Fitting a nanobody to a greasy sheet with a charged rim

The site on this target, an Activator of Hsp90 ATPase homologue 1/2-like C-terminal domain-containing protein from Alphaproteobacteria, poses a mixed chemical problem. Its strands carry valines and leucines among glutamates and arginines, so a binder has to cover nonpolar surface without stranding nearby charges. All structures and outcomes here are computed, with no assay behind them.

Target sequence: MSERIEQEEIINASAADIYAALTQADIFREMTGPPAEISADEGGEFSLFGGFITGRNIELVSGVRLVQAWRSKSWDEGVYSVVLFTFEEADGKTLVKLVHTGFPVDQKPHLEEGWHKNYWSNLSQKFG

Starting nanobody: EVQLVESGGGLVQPGGSLRLSCAASGVTSSNSIMGWFRQAPGKGREFVATHTRRGSSTRTNYADSVKGRFTISRDNAGNSVYLQMNSLRAEDTAVYYCLFIAFDPVNPRRDQIYWGQGTQVTVSS

Here is the predicted structure of the unmutated complex.
Amino acid sequence: MSERIEQEEIINASAADIYAALTQADIFREMTGPPAEISADEGGEFSLFGGFITGRNIELVSGVRLVQAWRSKSWDEGVYSVVLFTFEEADGKTLVKLVHTGFPVDQKPHLEEGWHKNYWSNLSQKFG
Amino acid sequence: EVQLVESGGGLVQPGGSLRLSCAASGVTSSNSIMGWFRQAPGKGREFVATHTRRGSSTRTNYADSVKGRFTISRDNAGNSVYLQMNSLRAEDTAVYYCLFIAFDPVNPRRDQIYWGQGTQVTVSS
Repeated sequence: MSERIEQEEIINASAADIYAALTQADIFREMTGPPAEISADEGGEFSLFGGFITGRNIELVSGVRLVQAWRSKSWDEGVYSVVLFTFEEADGKTLVKLVHTGFPVDQKPHLEEGWHKNYWSNLSQKFG
Repeated sequence: EVQLVESGGGLVQPGGSLRLSCAASGVTSSNSIMGWFRQAPGKGREFVATHTRRGSSTRTNYADSVKGRFTISRDNAGNSVYLQMNSLRAEDTAVYYCLFIAFDPVNPRRDQIYWGQGTQVTVSS
């Protein structure tokens, strides 16, 4: 049984805009700073934060959900976790929920902090 | 409550075949992702394959290491997933875990990821 991380944030933007920030390389790179490459197709690969995070998109439903096989470069070759983002828009804002599981158990505290520092913080700064 | 039951693991010689099954119970949604990850001793979980069902549309994804050798499929009701593993190699030895991602049609905050308990596949001469 793997550990899991569940986090959620309310972001002051439409689901479409947040989804674009997470799936379009130019927007992701502008938001986060380091190089990003993203093939925004099901089965498409991504490399984020200058290659520290890599993976493959499993399901993309624009503005609704994003499912990824997701890994840190520091993990042994071939090791992946599963990330599920869901988006629920109301009143010009979006509740973004993250479920992350299947990662190496000893990585949980690092990953919990990293989601806040590298994803939520950047999204909130970009959208306000 | 979703529960997953895996079966079909075993010992097989290199070049042989096995078929894994995973049955989900307690499922109330027709939209879901099912799939397989595997874990070799001393390693983390490796992506193997996924099968996405969205209405009448389906999509599959495979790790490069298994493309052409493994086939993921689903029964008509969509509550069971299968992994046909052909041309097995020693490096395919691992515990294979069923993955199920449930999408709630009313409340996306109830979307959830489930893992099975795993079934051992051993490829050895």

Numbering runs sequentially along each chain, without an antibody scheme. Each trial makes its substitutions in the parent, the best design so far.

Problem: Would you keep or drop Ile33His, in the binder's CDR1?

Solution: Drop it; predicted binding suffers badly. Isoleucine rests against the target's Ile58, Glu59 and Val67. Histidine gains a hydrogen bond to Glu59 but leaves both nonpolar partners, suggesting that a polar ring suits this spot poorly.

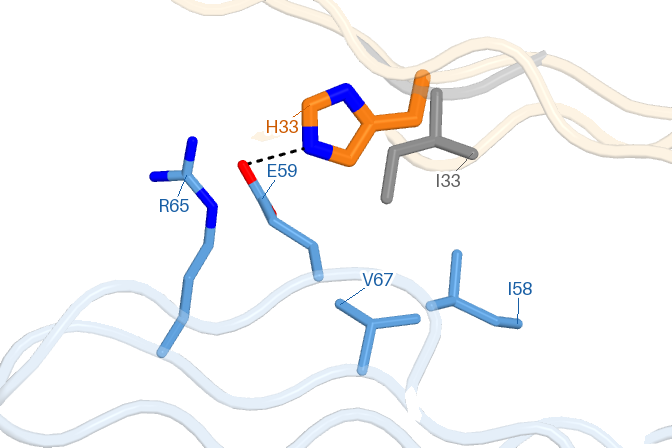
Ile33His, with the old side chain gray, the new one orange, and the target's Ile58, Glu59, Arg65 and Val67 blue. Each close-up shows one of several predicted models, with close polar atoms joined by dashes; the discussion ignores those that don't recur across predictions.

Problem: Is Gln112Arg, in CDR3, an upgrade over the parent?

Solution: No, it's a predicted downgrade. Glutamine hydrogen-bonds to the target's Arg4 and Glu6, while arginine finds no lasting partner. A neutral amide can both donate and accept hydrogen bonds, which probably suits these oppositely charged neighbors.

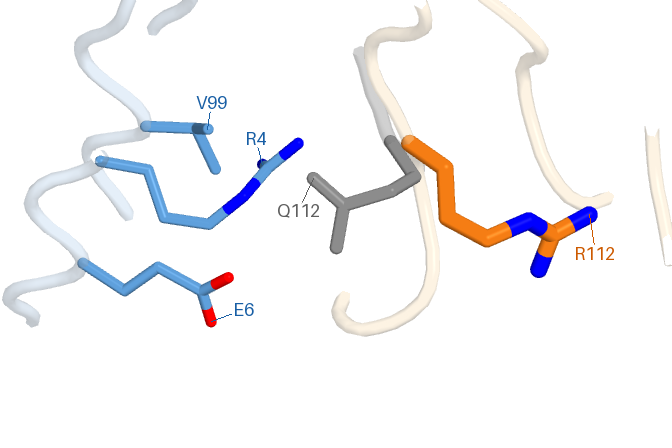
Gln112Arg with the target's Arg4, Glu6 and Val99.

Problem: A basic question: what does Ile101Val, in CDR3, do to affinity?

Solution: It raises predicted affinity, and this variant becomes the parent. Isoleucine grazes the target's Val67, Val82 and Leu84; valine grazes only Val67 and Leu84. These faint contacts don't explain the gain.

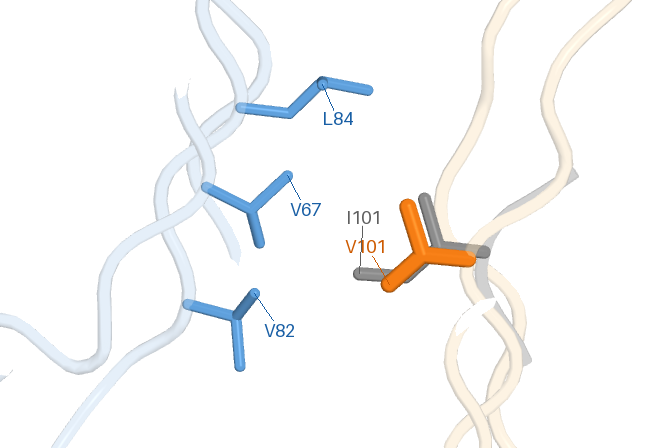
Ile101Val with the target's Val67, Val82 and Leu84.

Problem: Could Ile113Leu, in CDR3, weaken the interaction?

Solution: Yes, it is predicted to weaken it greatly. Isoleucine nestles among the target's Val82, Leu84, Val99 and Thr101, with a backbone hydrogen bond to Arg4. Leucine keeps that bond but loses Leu84 and Val99, and the binder's Gln112 releases Glu6. Moving the side chain's branch point may disturb this stretch of the loop.

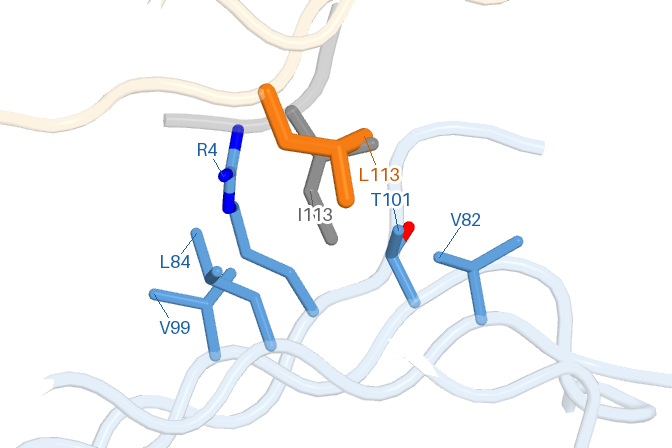
Ile113Leu with the target's Arg4, Val82, Leu84, Val99 and Thr101.

Problem: What's the likely effect of combining Asn31Gln in CDR1, Arg59His in CDR2 and Ile113Asp in CDR3?

Solution: A large loss in predicted binding. Binder position 31 still brushes the target's Arg65, and His59 adds a hydrogen bond to Glu42. Asp113 hydrogen-bonds to Thr101 but gives up Arg4, Leu84 and Val99. Putting a charge on a nonpolar patch is a plausible cause, though this trial cannot separate the substitutions.

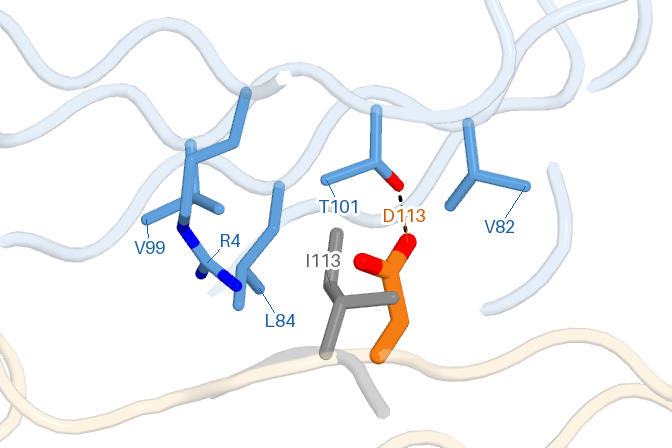
Ile113Asp with the target's Arg4, Val82, Leu84, Val99 and Thr101.

Problem: What's your verdict on Ile113Phe: a help, a hindrance or neither?

Solution: A major hindrance to predicted binding. The variant has no reliable modelled placement, so its contacts cannot be read. The ring may be too bulky for the space isoleucine fills between the target's Val82, Leu84 and Val99.

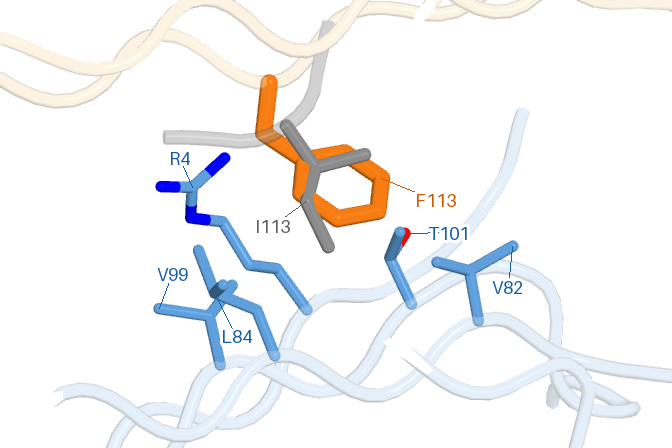
Ile113Phe with the target's Arg4, Val82, Leu84, Val99 and Thr101.

Problem: Would you keep or drop Ile113Met?

Solution: Drop it; predicted binding falls sharply. Methionine retains all of isoleucine's partners, though the binder's Gln112 again loses the target's Glu6. The contacts explain little of so large a drop. Perhaps a flexible chain holds the loop less firmly than one branched close to the backbone.

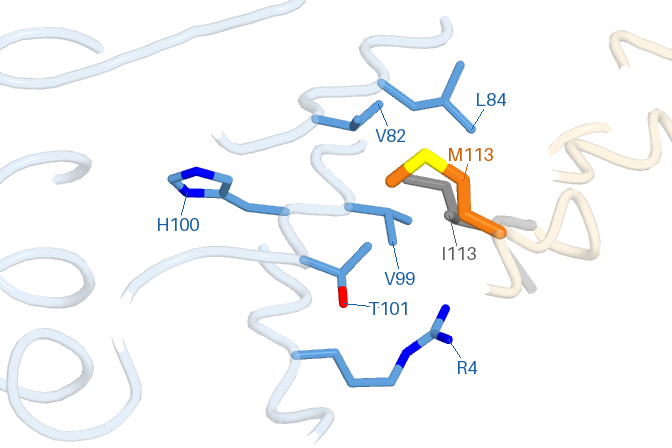
Ile113Met with the target's Arg4, Val82, Leu84, Val99, His100 and Thr101.

Problem: Is Arg109Pro, in CDR3, an upgrade?

Solution: No, the prediction is a downgrade. Arginine forms a salt bridge with the target's Glu8, lies against Glu88 and Leu95, and makes a backbone hydrogen bond to Lys97. Proline keeps none of this. Its ring restricts the backbone and removes the amide hydrogen, which may matter more than the lost charge.

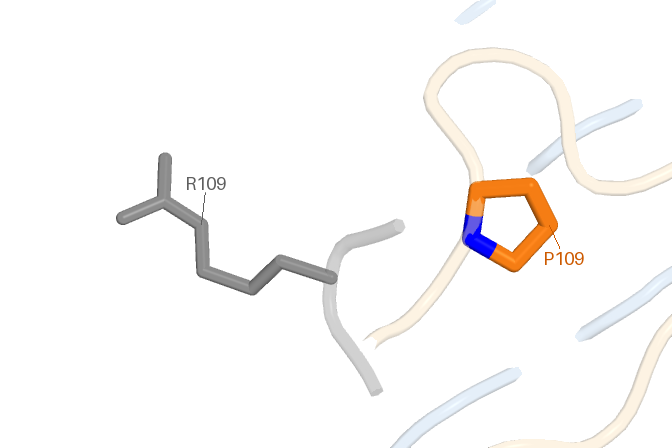
Arg109Pro, with the old binder overlaid on the new pose and no target residue near enough to draw.

Problem: What does Arg54Ile, in CDR2, do to affinity?

Solution: It greatly reduces predicted affinity. Arginine lies against the target's Val61, whereas isoleucine touches Glu59. In the starting model, arginine also forms salt bridges with Glu42 and Glu59. These are absent in the parent's model, so a preference for positive charge here is a tentative explanation.

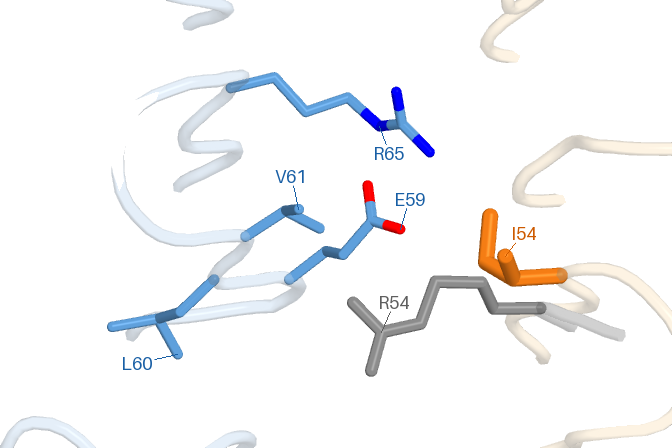
Arg54Ile with the target's Glu59, Leu60, Val61 and Arg65.

Problem: Could Thr50Ile and Thr52Ser in CDR2, together with Pro108Lys in CDR3, weaken the interaction?

Solution: Unlikely; predicted binding stays similar, and the parent is retained. Binder position 50 still touches the target's Ile58. Ser52 leaves Glu59 and just reaches Glu42, while Lys108 skims Val64, Thr86 and Phe87 where proline skims Thr86. These positions may be tolerant, or the effects may cancel.

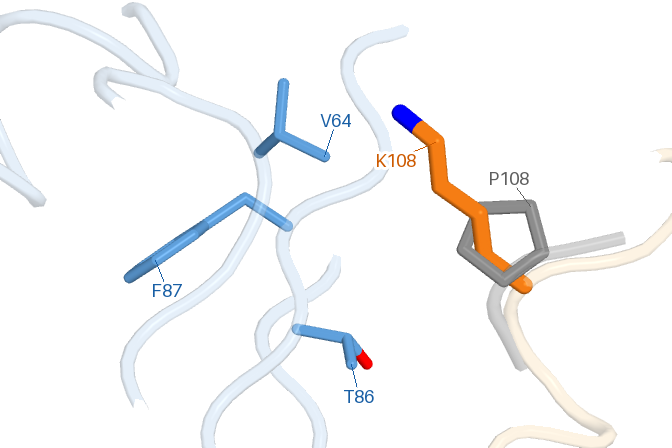
Pro108Lys with the target's Val64, Thr86 and Phe87.

Problem: What's the likely effect of Leu99Val, Pro108Trp and Asp111Ala together in CDR3?

Solution: Likely a large loss in binding. In the parent, Leu99 meets the target's Val82, Asp111 meets Thr86, and Pro108 lightly touches Thr86. The variant yields no trustworthy pose. Shortening side chains while adding a bulky ring could upset the loop, but no single substitution can be blamed.

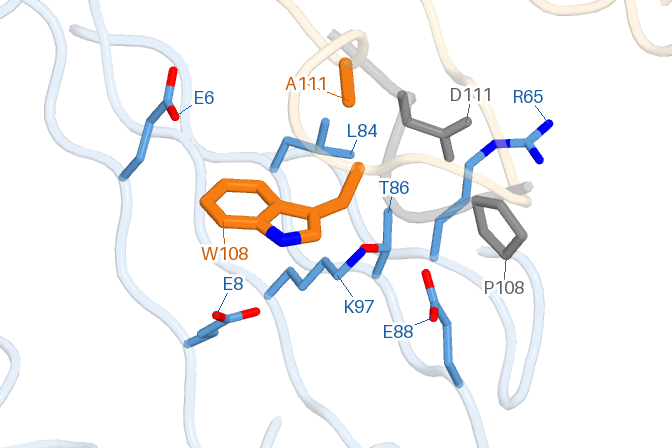
Asp111Ala and Pro108Trp with target residues including Arg65, Thr86, Glu88 and Lys97.

Problem: Is Phe103Tyr, in CDR3, a help, a hindrance or neither?

Solution: A help to predicted binding, and it is carried forward. Phenylalanine touches the target's Glu59, Arg65 and Val67; tyrosine touches only Arg65. Meanwhile, the binder's Ala102 gains a backbone hydrogen bond to Arg65, Asp111 forms a salt bridge with it, and Gln112 reaches Val99. The more polar ring may help the loop settle around that arginine.

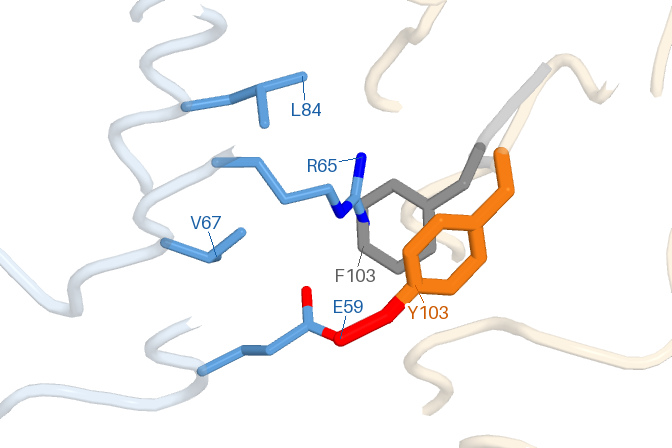
Phe103Tyr with the target's Glu59, Arg65, Val67 and Leu84.

Problem: Would you keep or drop Ile33Val, in CDR1?

Solution: Keep it; predicted binding improves, giving a new parent. Valine holds on to the target's Ile58 and Glu59 and lets go of Val67. No new contact explains the gain, but comparison with histidine suggests that a compact nonpolar group against Ile58 is what counts.

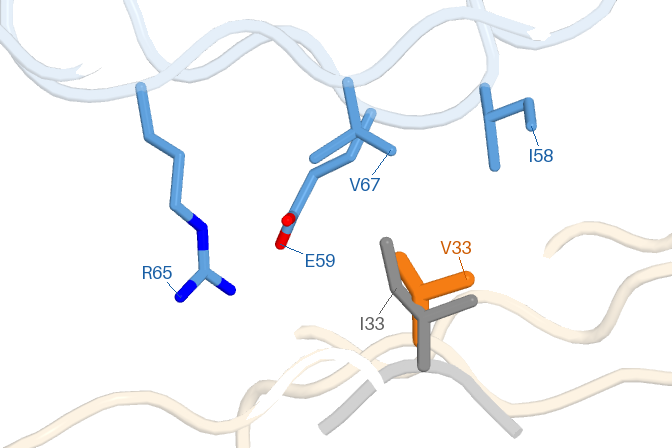
Ile33Val with the target's Ile58, Glu59, Arg65 and Val67.

Problem: Is Ala102Thr, in CDR3, an upgrade?

Solution: No, it's a predicted sideways move, so alanine stays. Alanine lightly touches the target's Arg65 here, and threonine makes a backbone hydrogen bond to it. Alanine can make that bond too, so the larger side chain probably adds little.

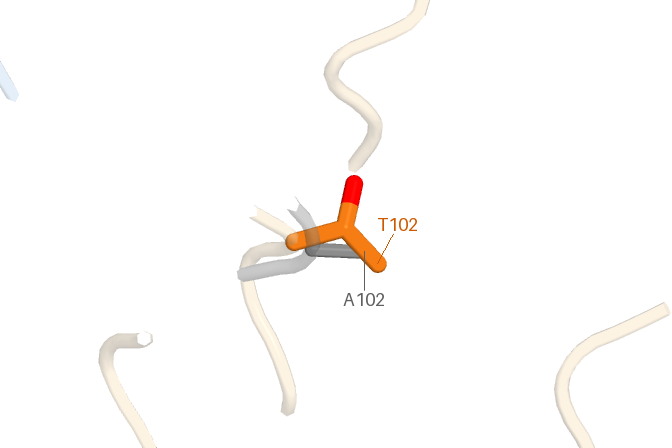
Ala102Thr, with no target residue near enough to draw.

Problem: What does Ser32Gly, in CDR1, do to affinity?

Solution: It sharply reduces predicted affinity. Serine only brushes the target's Arg65, and glycine has no persistent contact. Elsewhere, the binder's Val33 loses Glu59, while Tyr62 and Gln112 lose hydrogen bonds to Arg56 and Glu6. Glycine's flexibility may loosen the loop and shift the wider fit.

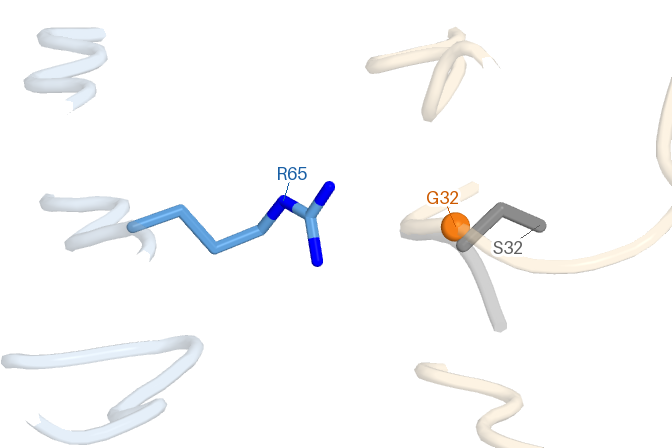
Ser32Gly with the target's Arg65.

Problem: Could Ile113Leu weaken the interaction in the current parent?

Solution: Yes, a large loss is again predicted. This time leucine keeps all of isoleucine's partners, but the binder's Arg109 and Asp111 lose salt bridges to the target's Glu88 and Arg65, and Tyr62 loses its bond to Arg56. This suggests that shape at position 113 matters beyond its immediate contacts.

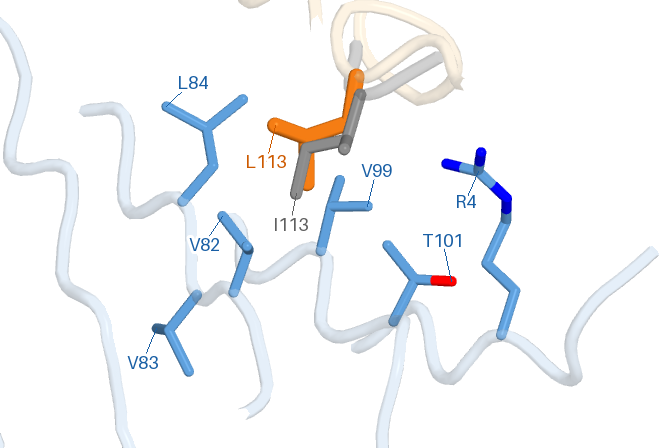
Ile113Leu with the target's Arg4, Val82, Val83, Leu84, Val99 and Thr101.

Problem: What's the likely effect of Asn107Arg, Arg109Ala and Asp111Glu together in CDR3?

Solution: Likely a gain in binding, and all are kept. Arg107 just reaches the target's Glu88, where asparagine has no stable partner. Ala109 gives up arginine's salt bridge to Glu88 and contact with Leu95, but keeps the backbone bond to Lys97 and adds one to Glu88. Glu111 retains Thr86 and the Arg65 salt bridge while also lying against Arg65. The binder's Pro108 gains a backbone bond to Thr86. The loop may sit closer to the strands, though the credit belongs to the set.

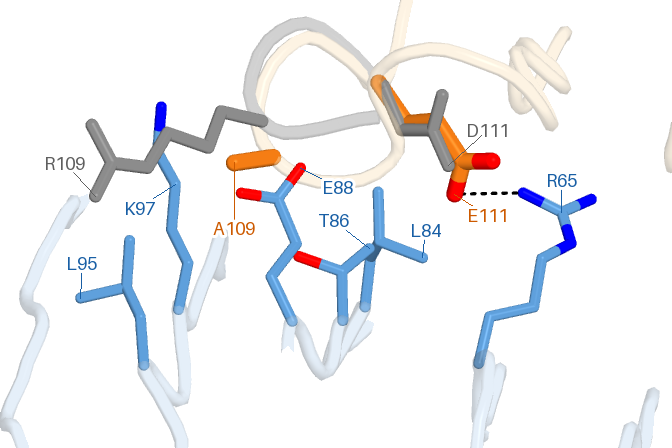
Asp111Glu and Arg109Ala with the target's Arg65, Leu84, Thr86, Glu88, Leu95 and Lys97.

This variant is the best overall, carrying Ile33Val, Ile101Val, Phe103Tyr, Asn107Arg, Arg109Ala and Asp111Glu. Its modelled interface is confident, and it is predicted to bind far better than the start.

Final nanobody: EVQLVESGGGLVQPGGSLRLSCAASGVTSSNSVMGWFRQAPGKGREFVATHTRRGSSTRTNYADSVKGRFTISRDNAGNSVYLQMNSLRAEDTAVYYCLFVAYDPVRPAREQIYWGQGTQVTVSS

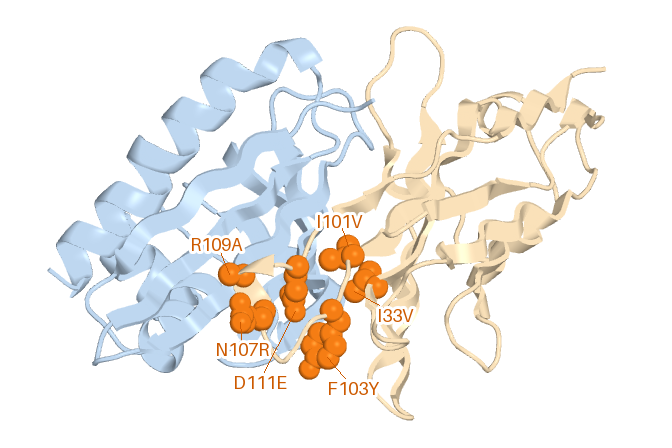
The final complex, with the target pale blue, the binder pale orange, and side chains that differ from the start as orange spheres.

On the target's nonpolar patch of Val82, Leu84 and Val99, the predictions favor isoleucine at binder position 113, with a neutral amide at 112 to meet Arg4 and Glu6. They favor compact valines at 33 and 101, facing the target's Ile58 and Val67 respectively. The binder's Phe37, Phe47 and Trp115, never varied here, cover the area around the target's Tyr80, Val82 and Thr101.

Along the charged rim, the predictions favor tyrosine at binder position 103 and an acidic residue at 111 around the target's Arg65, arginine at 54 near Glu42 and Glu59, and a backbone at 108 and 109 able to hydrogen-bond to Thr86, Glu88 and Lys97. They disfavor glycine at 32, histidine at 33, isoleucine at 54, proline at 109, arginine at 112 and every replacement tried at 113, even the similarly greasy ones.